# Fitting an antibody to an acidic face of acyl carrier protein

This site on a Streptomyces acyl carrier protein posed a mixed chemical problem: exposed isoleucines and valines lay among glutamates and aspartates, whose charges are costly to bury. The binder was an antibody Fv.

Target: MSARATQSLIDVYREITHLAADADVDLDAPLSDTLHWDSVSQIELIVNAEELYGVRLGEADIRDCRTLGDFIASVERRADAG

Starting Fv: VH: QVQLVQSGAEVKKPGSSVKVSCKASGGSFRYDILSWVRQAPGQGLEWMGWIIQYYGATNYAQKFQGRVIITADESSNTAYMELNSLKSEDTAVYYCAKLVGLPRVGVRTDGPGDRDIWGQGTMVTVSS VL: DIVLTQTPLSLPVSLGDQASISCRSSQSLLRALGKTYLHWYLQKPGQSPKLLIYKVSNRYSGVPDRFSGSGSGTDFTLKISRVEAEDLGVYFCSQSYSFSTVTFGAGTKLELK

Backbone model:
Amino acid sequence: MSARATQSLIDVYREITHLAADADVDLDAPLSDTLHWDSVSQIELIVNAEELYGVRLGEADIRDCRTLGDFIASVERRADAG
Amino acid sequence: QVQLVQSGAEVKKPGSSVKVSCKASGGSFRYDILSWVRQAPGQGLEWMGWIIQYYGATNYAQKFQGRVIITADESSNTAYMELNSLKSEDTAVYYCAKLVGLPRVGVRTDGPGDRDIWGQGTMVTVSS
Amino acid sequence: DIVLTQTPLSLPVSLGDQASISCRSSQSLLRALGKTYLHWYLQKPGQSPKLLIYKVSNRYSGVPDRFSGSGSGTDFTLKISRVEAEDLGVYFCSQSYSFSTVTFGAGTKLELK
Repeated sequence: MSARATQSLIDVYREITHLAADADVDLDAPLSDTLHWDSVSQIELIVNAEELYGVRLGEADIRDCRTLGDFIASVERRADAG
Repeated sequence: QVQLVQSGAEVKKPGSSVKVSCKASGGSFRYDILSWVRQAPGQGLEWMGWIIQYYGATNYAQKFQGRVIITADESSNTAYMELNSLKSEDTAVYYCAKLVGLPRVGVRTDGPGDRDIWGQGTMVTVSS
Repeated sequence: DIVLTQTPLSLPVSLGDQASISCRSSQSLLRALGKTYLHWYLQKPGQSPKLLIYKVSNRYSGVPDRFSGSGSGTDFTLKISRVEAEDLGVYFCSQSYSFSTVTFGAGTKLELK
């Protein structure tokens, strides 16, 4: 799966969590500590990941992830398998 | 083709509640973001909130937070909007709608994402 | 909340006229992925709104080509090249920039002089 899809997903993450467009994103930071991280923003990230990677995701796919890095790795594995 | 059919008009007293139904026929809205929008007589459109049945998630406009409850029953293919503590200002036509500007959730193999579908509207009149 | 300001609020026309309706957003509607979620609806008396244009410039199925949309950022325009009787009614712009809110303009009534 292309690095462009992953970079685009990080750009979406910045937007939905109200970070600056060039903010450094710590892929290992706990999502539970992230400002503006609620059920609506989680669904928004899932929907954009489905579009960017061409995969099917559910609520469990973000709920079971501790970090953004975990989520990206999970989505990439689904995209590679499919 | 999916159609959204709403329950009939209602007359309510201030302080009471109303529950409007919205039944999908010809398909399911499980993967759709289903919104409720109201329009007071002679006024513009006001978005109230949405439900995503697939995720079991709801979102409400700030103005209606604490007064509106949106639910869905998958077995009957029906969504509901309940508005509590009614005031005369709540007199309006209430629409359920699948808005094209909101995406479909889940990558489905059998449907386009760019459909705009509105129910026929339900008049709710709040008067003493 | 994102506020959409429509001008004019009332637009008197003769059949066959060109018509132009403006929608201005309180903030840019451009998303990080290059998408702009600005839409146009027509509502006739006693009817639910009907979608005309989605994502700035895309005509919805069955909408005549006399309708066109344009704009970017905060400024958007709906144009009707030749107004017909069936085009009369109230036009709303709408935005769905994020999942958290959807807002509508106050409307522009297209009516005969």

All structures and binding outcomes here were computed, not measured. Numbering is sequential along each chain. Antibody residues are marked heavy or light, and unmarked residues are the target's.

## Round 1: light S98Y and F99Y

Light S98 grazed E44, while light F99 lay against I43, E44 and V47. Introduced into the starting binder, two tyrosines were predicted to be neutral for binding, and were not kept. Light Y98 reached N48 and hydrogen-bonded to E51, and light Y99 added a backbone hydrogen bond to E44. Heavy P103 lost V47, perhaps cancelling those gains.

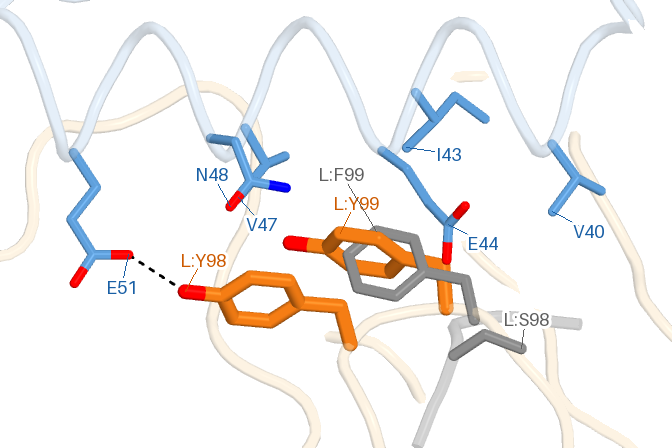
Light S98Y and F99Y near E44, N48 and E51, with old side chains gray, new ones orange and target residues blue. Here and below, any dashes link polar atoms that lie close in one sampled model; only those that persist from model to model count as bonds in the text.

## Round 2: heavy Y55F, light S100R

Heavy Y55 covered I43, I46, G58 and E59; light S100 brushed V40. The prediction for the pair was favorable, making this the current lead. In a shifted pose, heavy F55 met Q42, I43 and I46, while light R100 rested on V40 and formed a salt bridge with D38. That charge pairing plausibly helped, though neither change was tested alone.

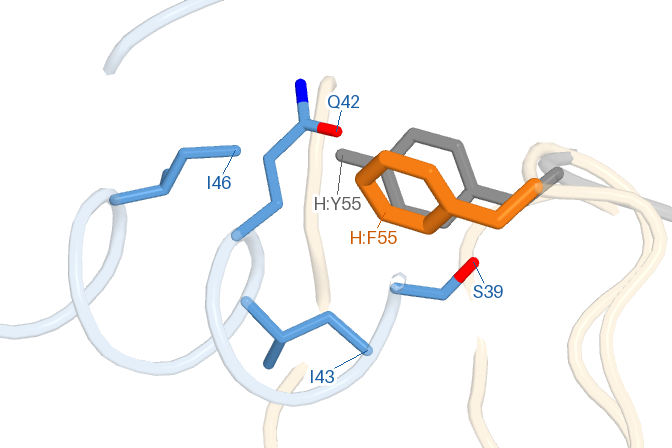
Heavy Y55F near Q42, I43 and I46, with the old binder overlaid on the new pose.

## Round 3: light F99L

Light F99 now touched E44 and V47. Leucine probably improved binding, according to the model, and was carried forward. It contacted I43 and E44, with a backbone hydrogen bond to the latter. The pose moved again and heavy F55 recovered G58 and E59, suggesting that the smaller side chain let the surfaces settle together.

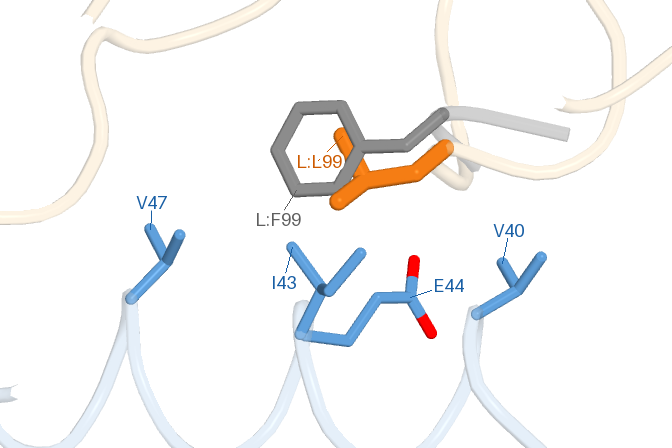
Light F99L beside I43, E44 and V47.

## Round 4: heavy I52Y and V107W, light A32I and S98Y

Light A32 sat against D11, V12 and E15; the other three made only glancing contacts. Introduced into the current lead, the four larger residues produced a predicted loss in binding. Heavy Y52 reached I43, the heavy W107 backbone bonded to R56, and light I32 kept alanine's partners. However, light R31 lost its E44 salt bridge, so the bulk may have disturbed neighbors.

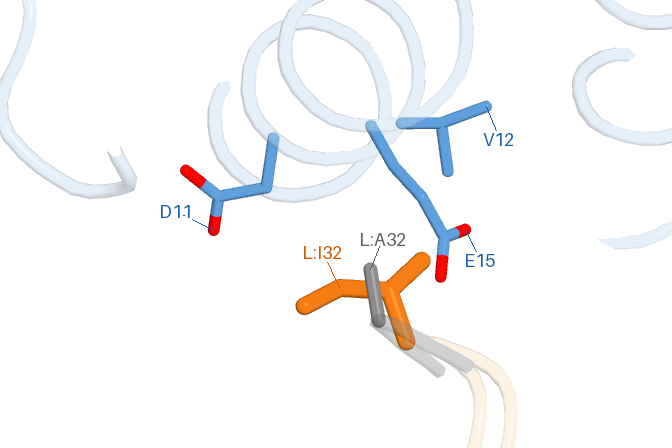
Light A32I beside D11, V12 and E15.

## Round 5: heavy F55V and R104Y

Heavy F55 spanned I43, I46, G58 and E59, whereas heavy R104 skimmed E50. Together, the changes were a large setback for modelled binding. Heavy V55 retained only E59, and heavy Y104 hardly engaged. Valine was probably too short to cover the isoleucines.

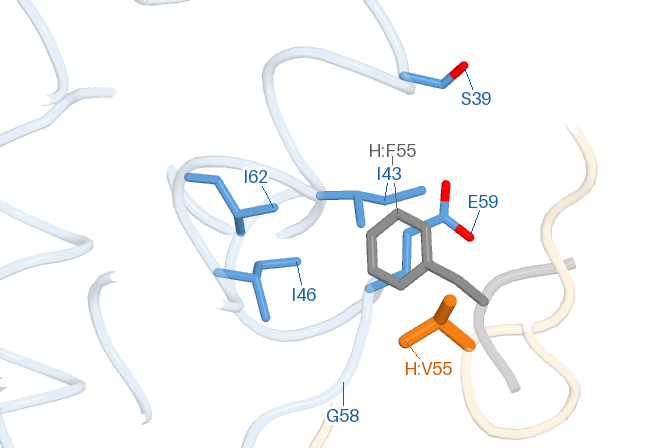
Heavy F55V near I43, I46 and E59.

## Round 6: heavy Y54F and R104F, light R31N and R100Y

Heavy Y54 touched G58 and heavy R104 was peripheral. Light R31 paired with E15 and E44, and light R100 with D38. The computed verdict was strongly unfavorable. Light N31 disengaged and both phenylalanines made little contact, although light Y100 hydrogen-bonded to D38. Losing the salt bridges seemed the likeliest cost.

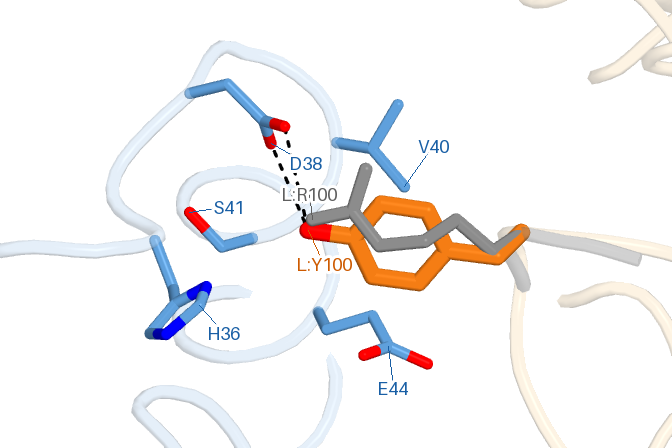
Light R100Y near D38, V40 and S41.

## Round 7: heavy I33F and L102F, light R31K and Y97G

Neither heavy residue had a steady target partner. Light R31 bridged E15 and E44, and light Y97 hydrogen-bonded to E15. In the model, this set probably improved binding, and it became the current lead. Heavy F33 reached I43 and V47, while heavy F102 remained unengaged. Light K31 kept only E15, and light G97 gave up the hydrogen bond. The new hydrophobic coverage may have outweighed those polar losses.

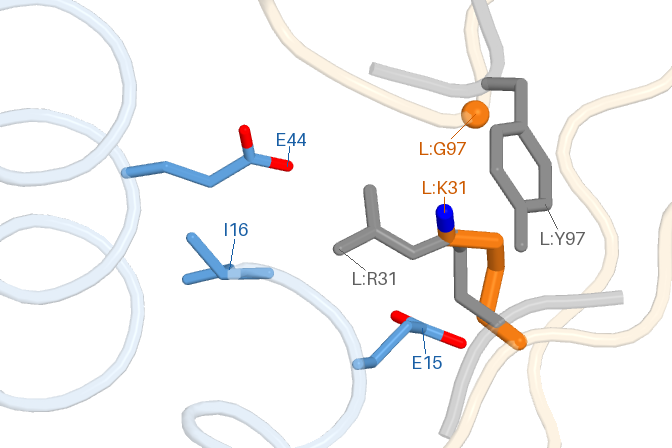
Light R31K and Y97G near E15 and E44.

## Round 8: heavy Y54I and R108H, light L33H and R100S

Heavy Y54 held L57 and G58, and heavy R108 touched G54. Light L33 contacted S8, V12 and L52; light R100 engaged D38, V40 and S41. Replacing all four produced a large loss in predicted binding. Both heavy positions let go and light S100 merely brushed V40. Light H33 kept V12 and hydrogen-bonded to N48, apparently too little compensation.

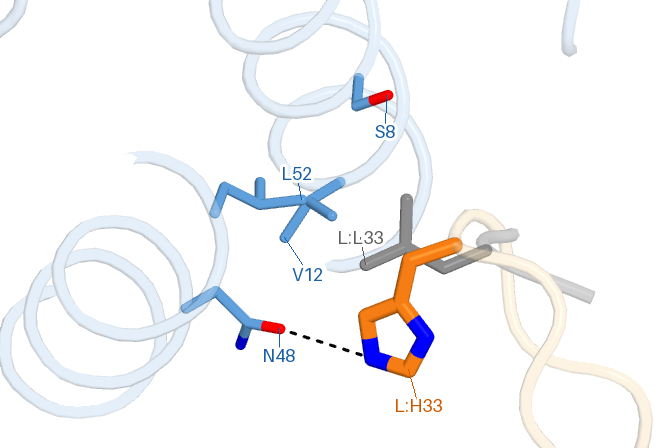
Light L33H among S8, V12, N48 and L52.

## Round 9: heavy F55W and N59D

Heavy F55 lay across I43, I46, G58 and E59, and heavy N59 against V40. The pair was a predicted setback for binding. Heavy W55 lost G58, and neighboring heavy Y54 lost L57. The larger ring may have displaced the loop, or heavy D59, still on V40, may have suited the acidic surface poorly.

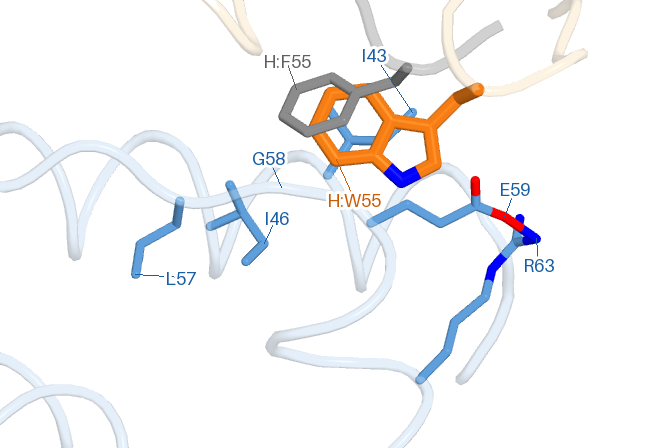
Heavy F55W near I43, I46, G58 and E59.

## Round 10: light L30R

Light L30 only grazed E15. Arginine had essentially no computed effect and was not kept. It came no more firmly against E15, so the extra charge apparently found no partner.

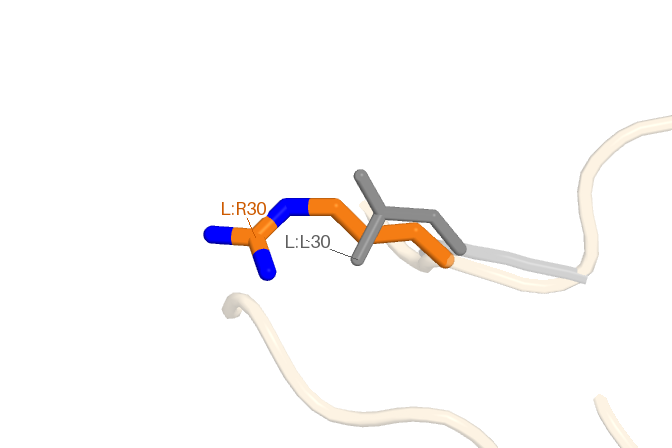
Light L30R, with no target residue near enough to draw.

## Round 11: heavy N59H, light L99I

Heavy N59 touched V40, and light L99 touched I43 and E44. These changes probably made no difference to modelled binding, and the current lead stood. Those contacts survived and light I99 added V40, suggesting some tolerance at both positions.

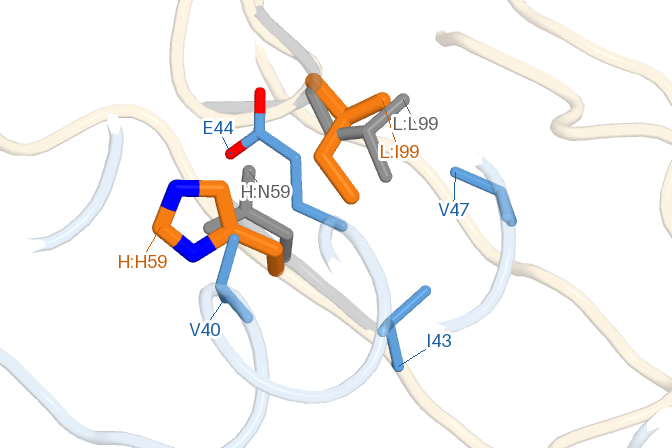
Heavy N59H and light L99I near V40, I43 and E44.

## Round 12: heavy V107D

Heavy V107 skimmed R56. Introduced into the current lead, aspartate produced no net change in predicted binding and was set aside. It did form a salt bridge with R56, which perhaps only repaid the cost of taking the charges out of water.

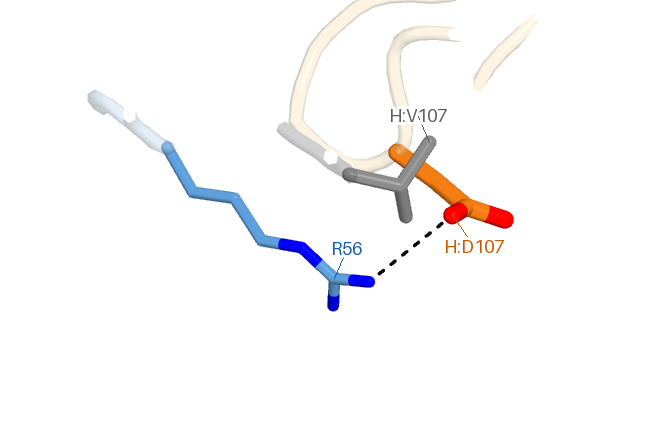
Heavy V107D beside R56.

## Round 13: heavy F33L, F55I and V107D, light L33K

The two heavy phenylalanines covered I43, I46 and V47 between them, heavy V107 lay near R56, and light L33 met S8, V12 and L52. The combination was a severe setback for computed binding. The pose shifted: heavy L33 and heavy D107 had no stable contacts, heavy I55 kept only I43, and light K33 hydrogen-bonded to S8. Lost hydrophobic packing was the likely cause.

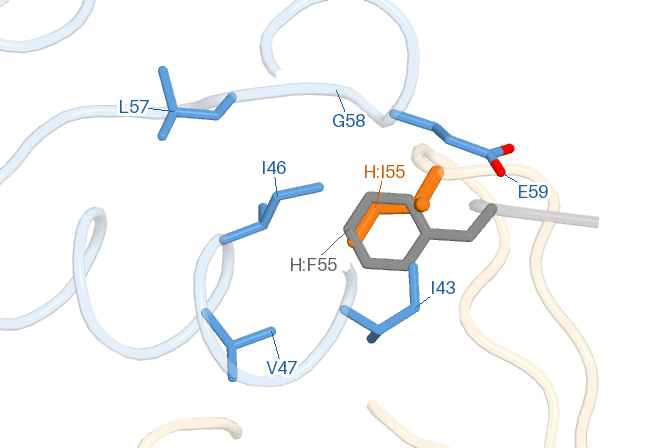
Heavy F55I near I43, I46 and G58.

## Round 14: heavy F33L, light K31L

Heavy F33 covered I43 and V47, and light K31 paired with E15. The prediction for two leucines was unfavorable. Heavy L33 again lacked steady contact, and light L31 touched E15 without a salt bridge. Either loss could have been responsible.

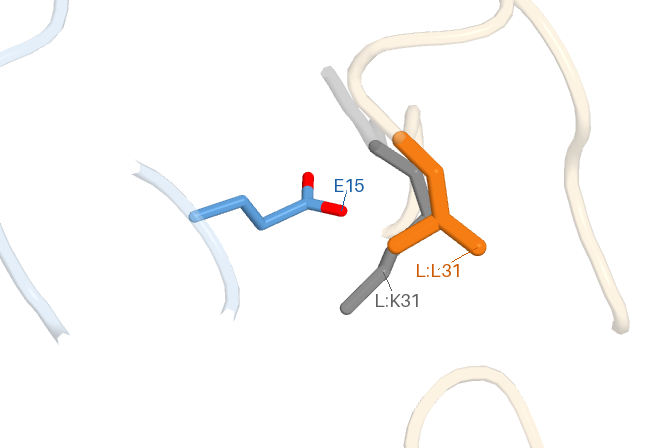
Light K31L beside E15.

## Round 15: heavy Y54F, F55L and V105I, light K35V

Heavy Y54 hydrogen-bonded to the L57 backbone, heavy F55 covered I43, I46, G58 and E59, heavy V105 brushed V47 and E50, and light K35 paired with E51. The changes probably impaired binding, by the model's estimate. Heavy L55 met I43 and I62, and heavy I105 settled on V47, seemingly not enough to replace the vanished hydrogen bond, salt bridge and ring contacts.

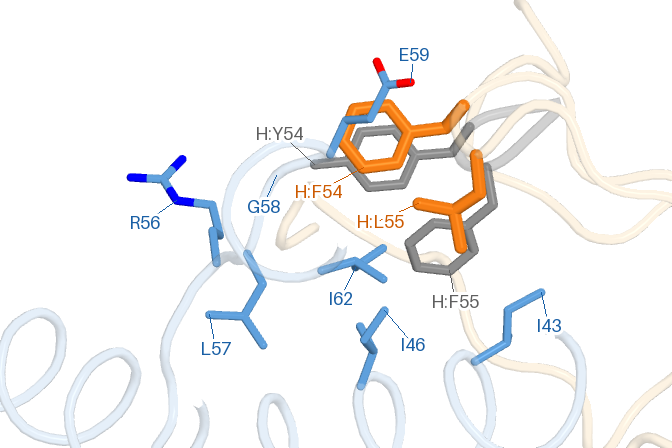
Heavy Y54F and F55L near I43, L57, G58 and I62.

## Round 16: heavy F33M

Heavy F33 rested on I43 and V47. On its own, methionine produced a predicted loss in binding. It only grazed I43. This isolated the value of phenylalanine here, whose rigid, broad ring probably covered the patch better than a flexible chain.

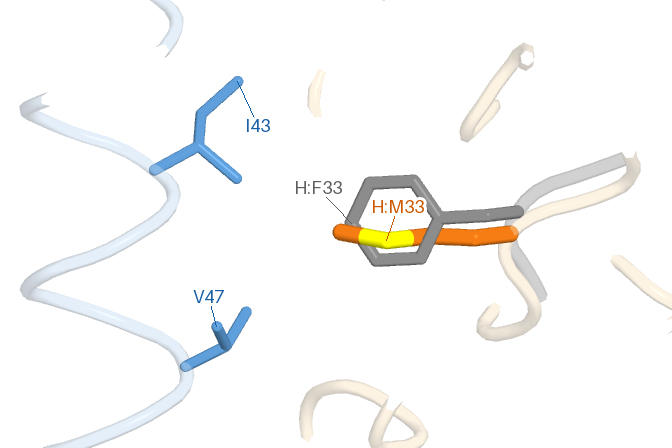
Heavy F33M beside I43 and V47.

## Round 17: heavy V100L, light K31R, L99F and R100S

Heavy V100 had no steady partner. Light K31 held E15, light L99 met I43 and E44, and light R100 engaged D38, V40 and S41. The set was a setback for predicted binding. Heavy L100 stayed unengaged, light R31 regained E44 and light F99 added V47, but light S100 lost the D38 salt bridge. That loss and the reversal of round 3 probably both contributed.

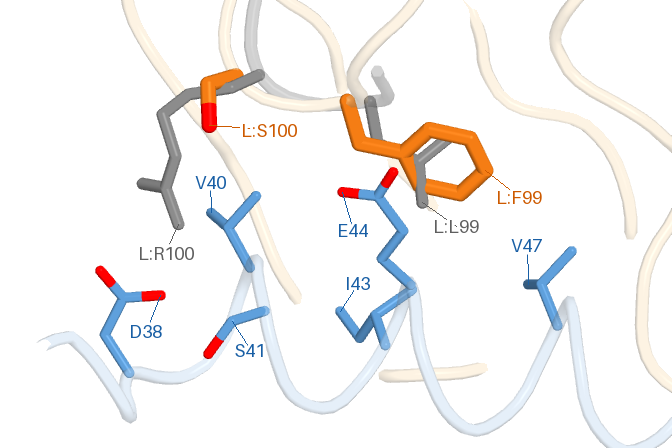
Light L99F and R100S near D38, V40, I43 and E44.

## What the predictions favor

The best design came from round 7 and carried heavy I33F, Y55F and L102F with light R31K, Y97G, F99L and S100R. It was predicted to bind far better than the start, with a confidently modelled interface.

Final Fv: VH: QVQLVQSGAEVKKPGSSVKVSCKASGGSFRYDFLSWVRQAPGQGLEWMGWIIQYFGATNYAQKFQGRVIITADESSNTAYMELNSLKSEDTAVYYCAKLVGFPRVGVRTDGPGDRDIWGQGTMVTVSS VL: DIVLTQTPLSLPVSLGDQASISCRSSQSLLKALGKTYLHWYLQKPGQSPKLLIYKVSNRYSGVPDRFSGSGSGTDFTLKISRVEAEDLGVYFCSQSGSLRTVTFGAGTKLELK

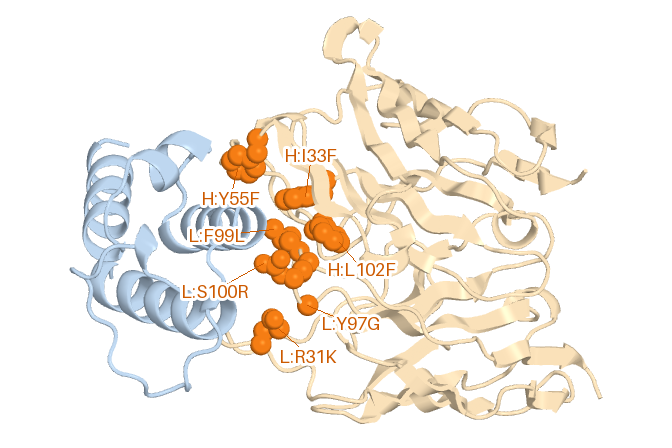
The final complex, with the target pale blue, the binder pale orange and changed side chains as orange spheres.

The predictions favored phenylalanines at heavy 33 and heavy 55 over the hydrophobic patch of I43, I46 and V47, with a smaller leucine or isoleucine at light 99. Around that center they favored well-placed positive charges: light R100 for D38, lysine or arginine at light 31 for E15, and light K35 for E51. Heavy Y54 held one edge through the L57 backbone, and light L33 covered V12 and L52. Of these preferences, only heavy F33 and light L99 were backed by single changes; the rest were inferred from combinations.

The predictions argued against aliphatic residues in place of the two central rings, tryptophan at heavy 55, and removal of the light-chain salt bridges. Added charge at light 30 or heavy 107 brought no expected gain, even when a new salt bridge formed.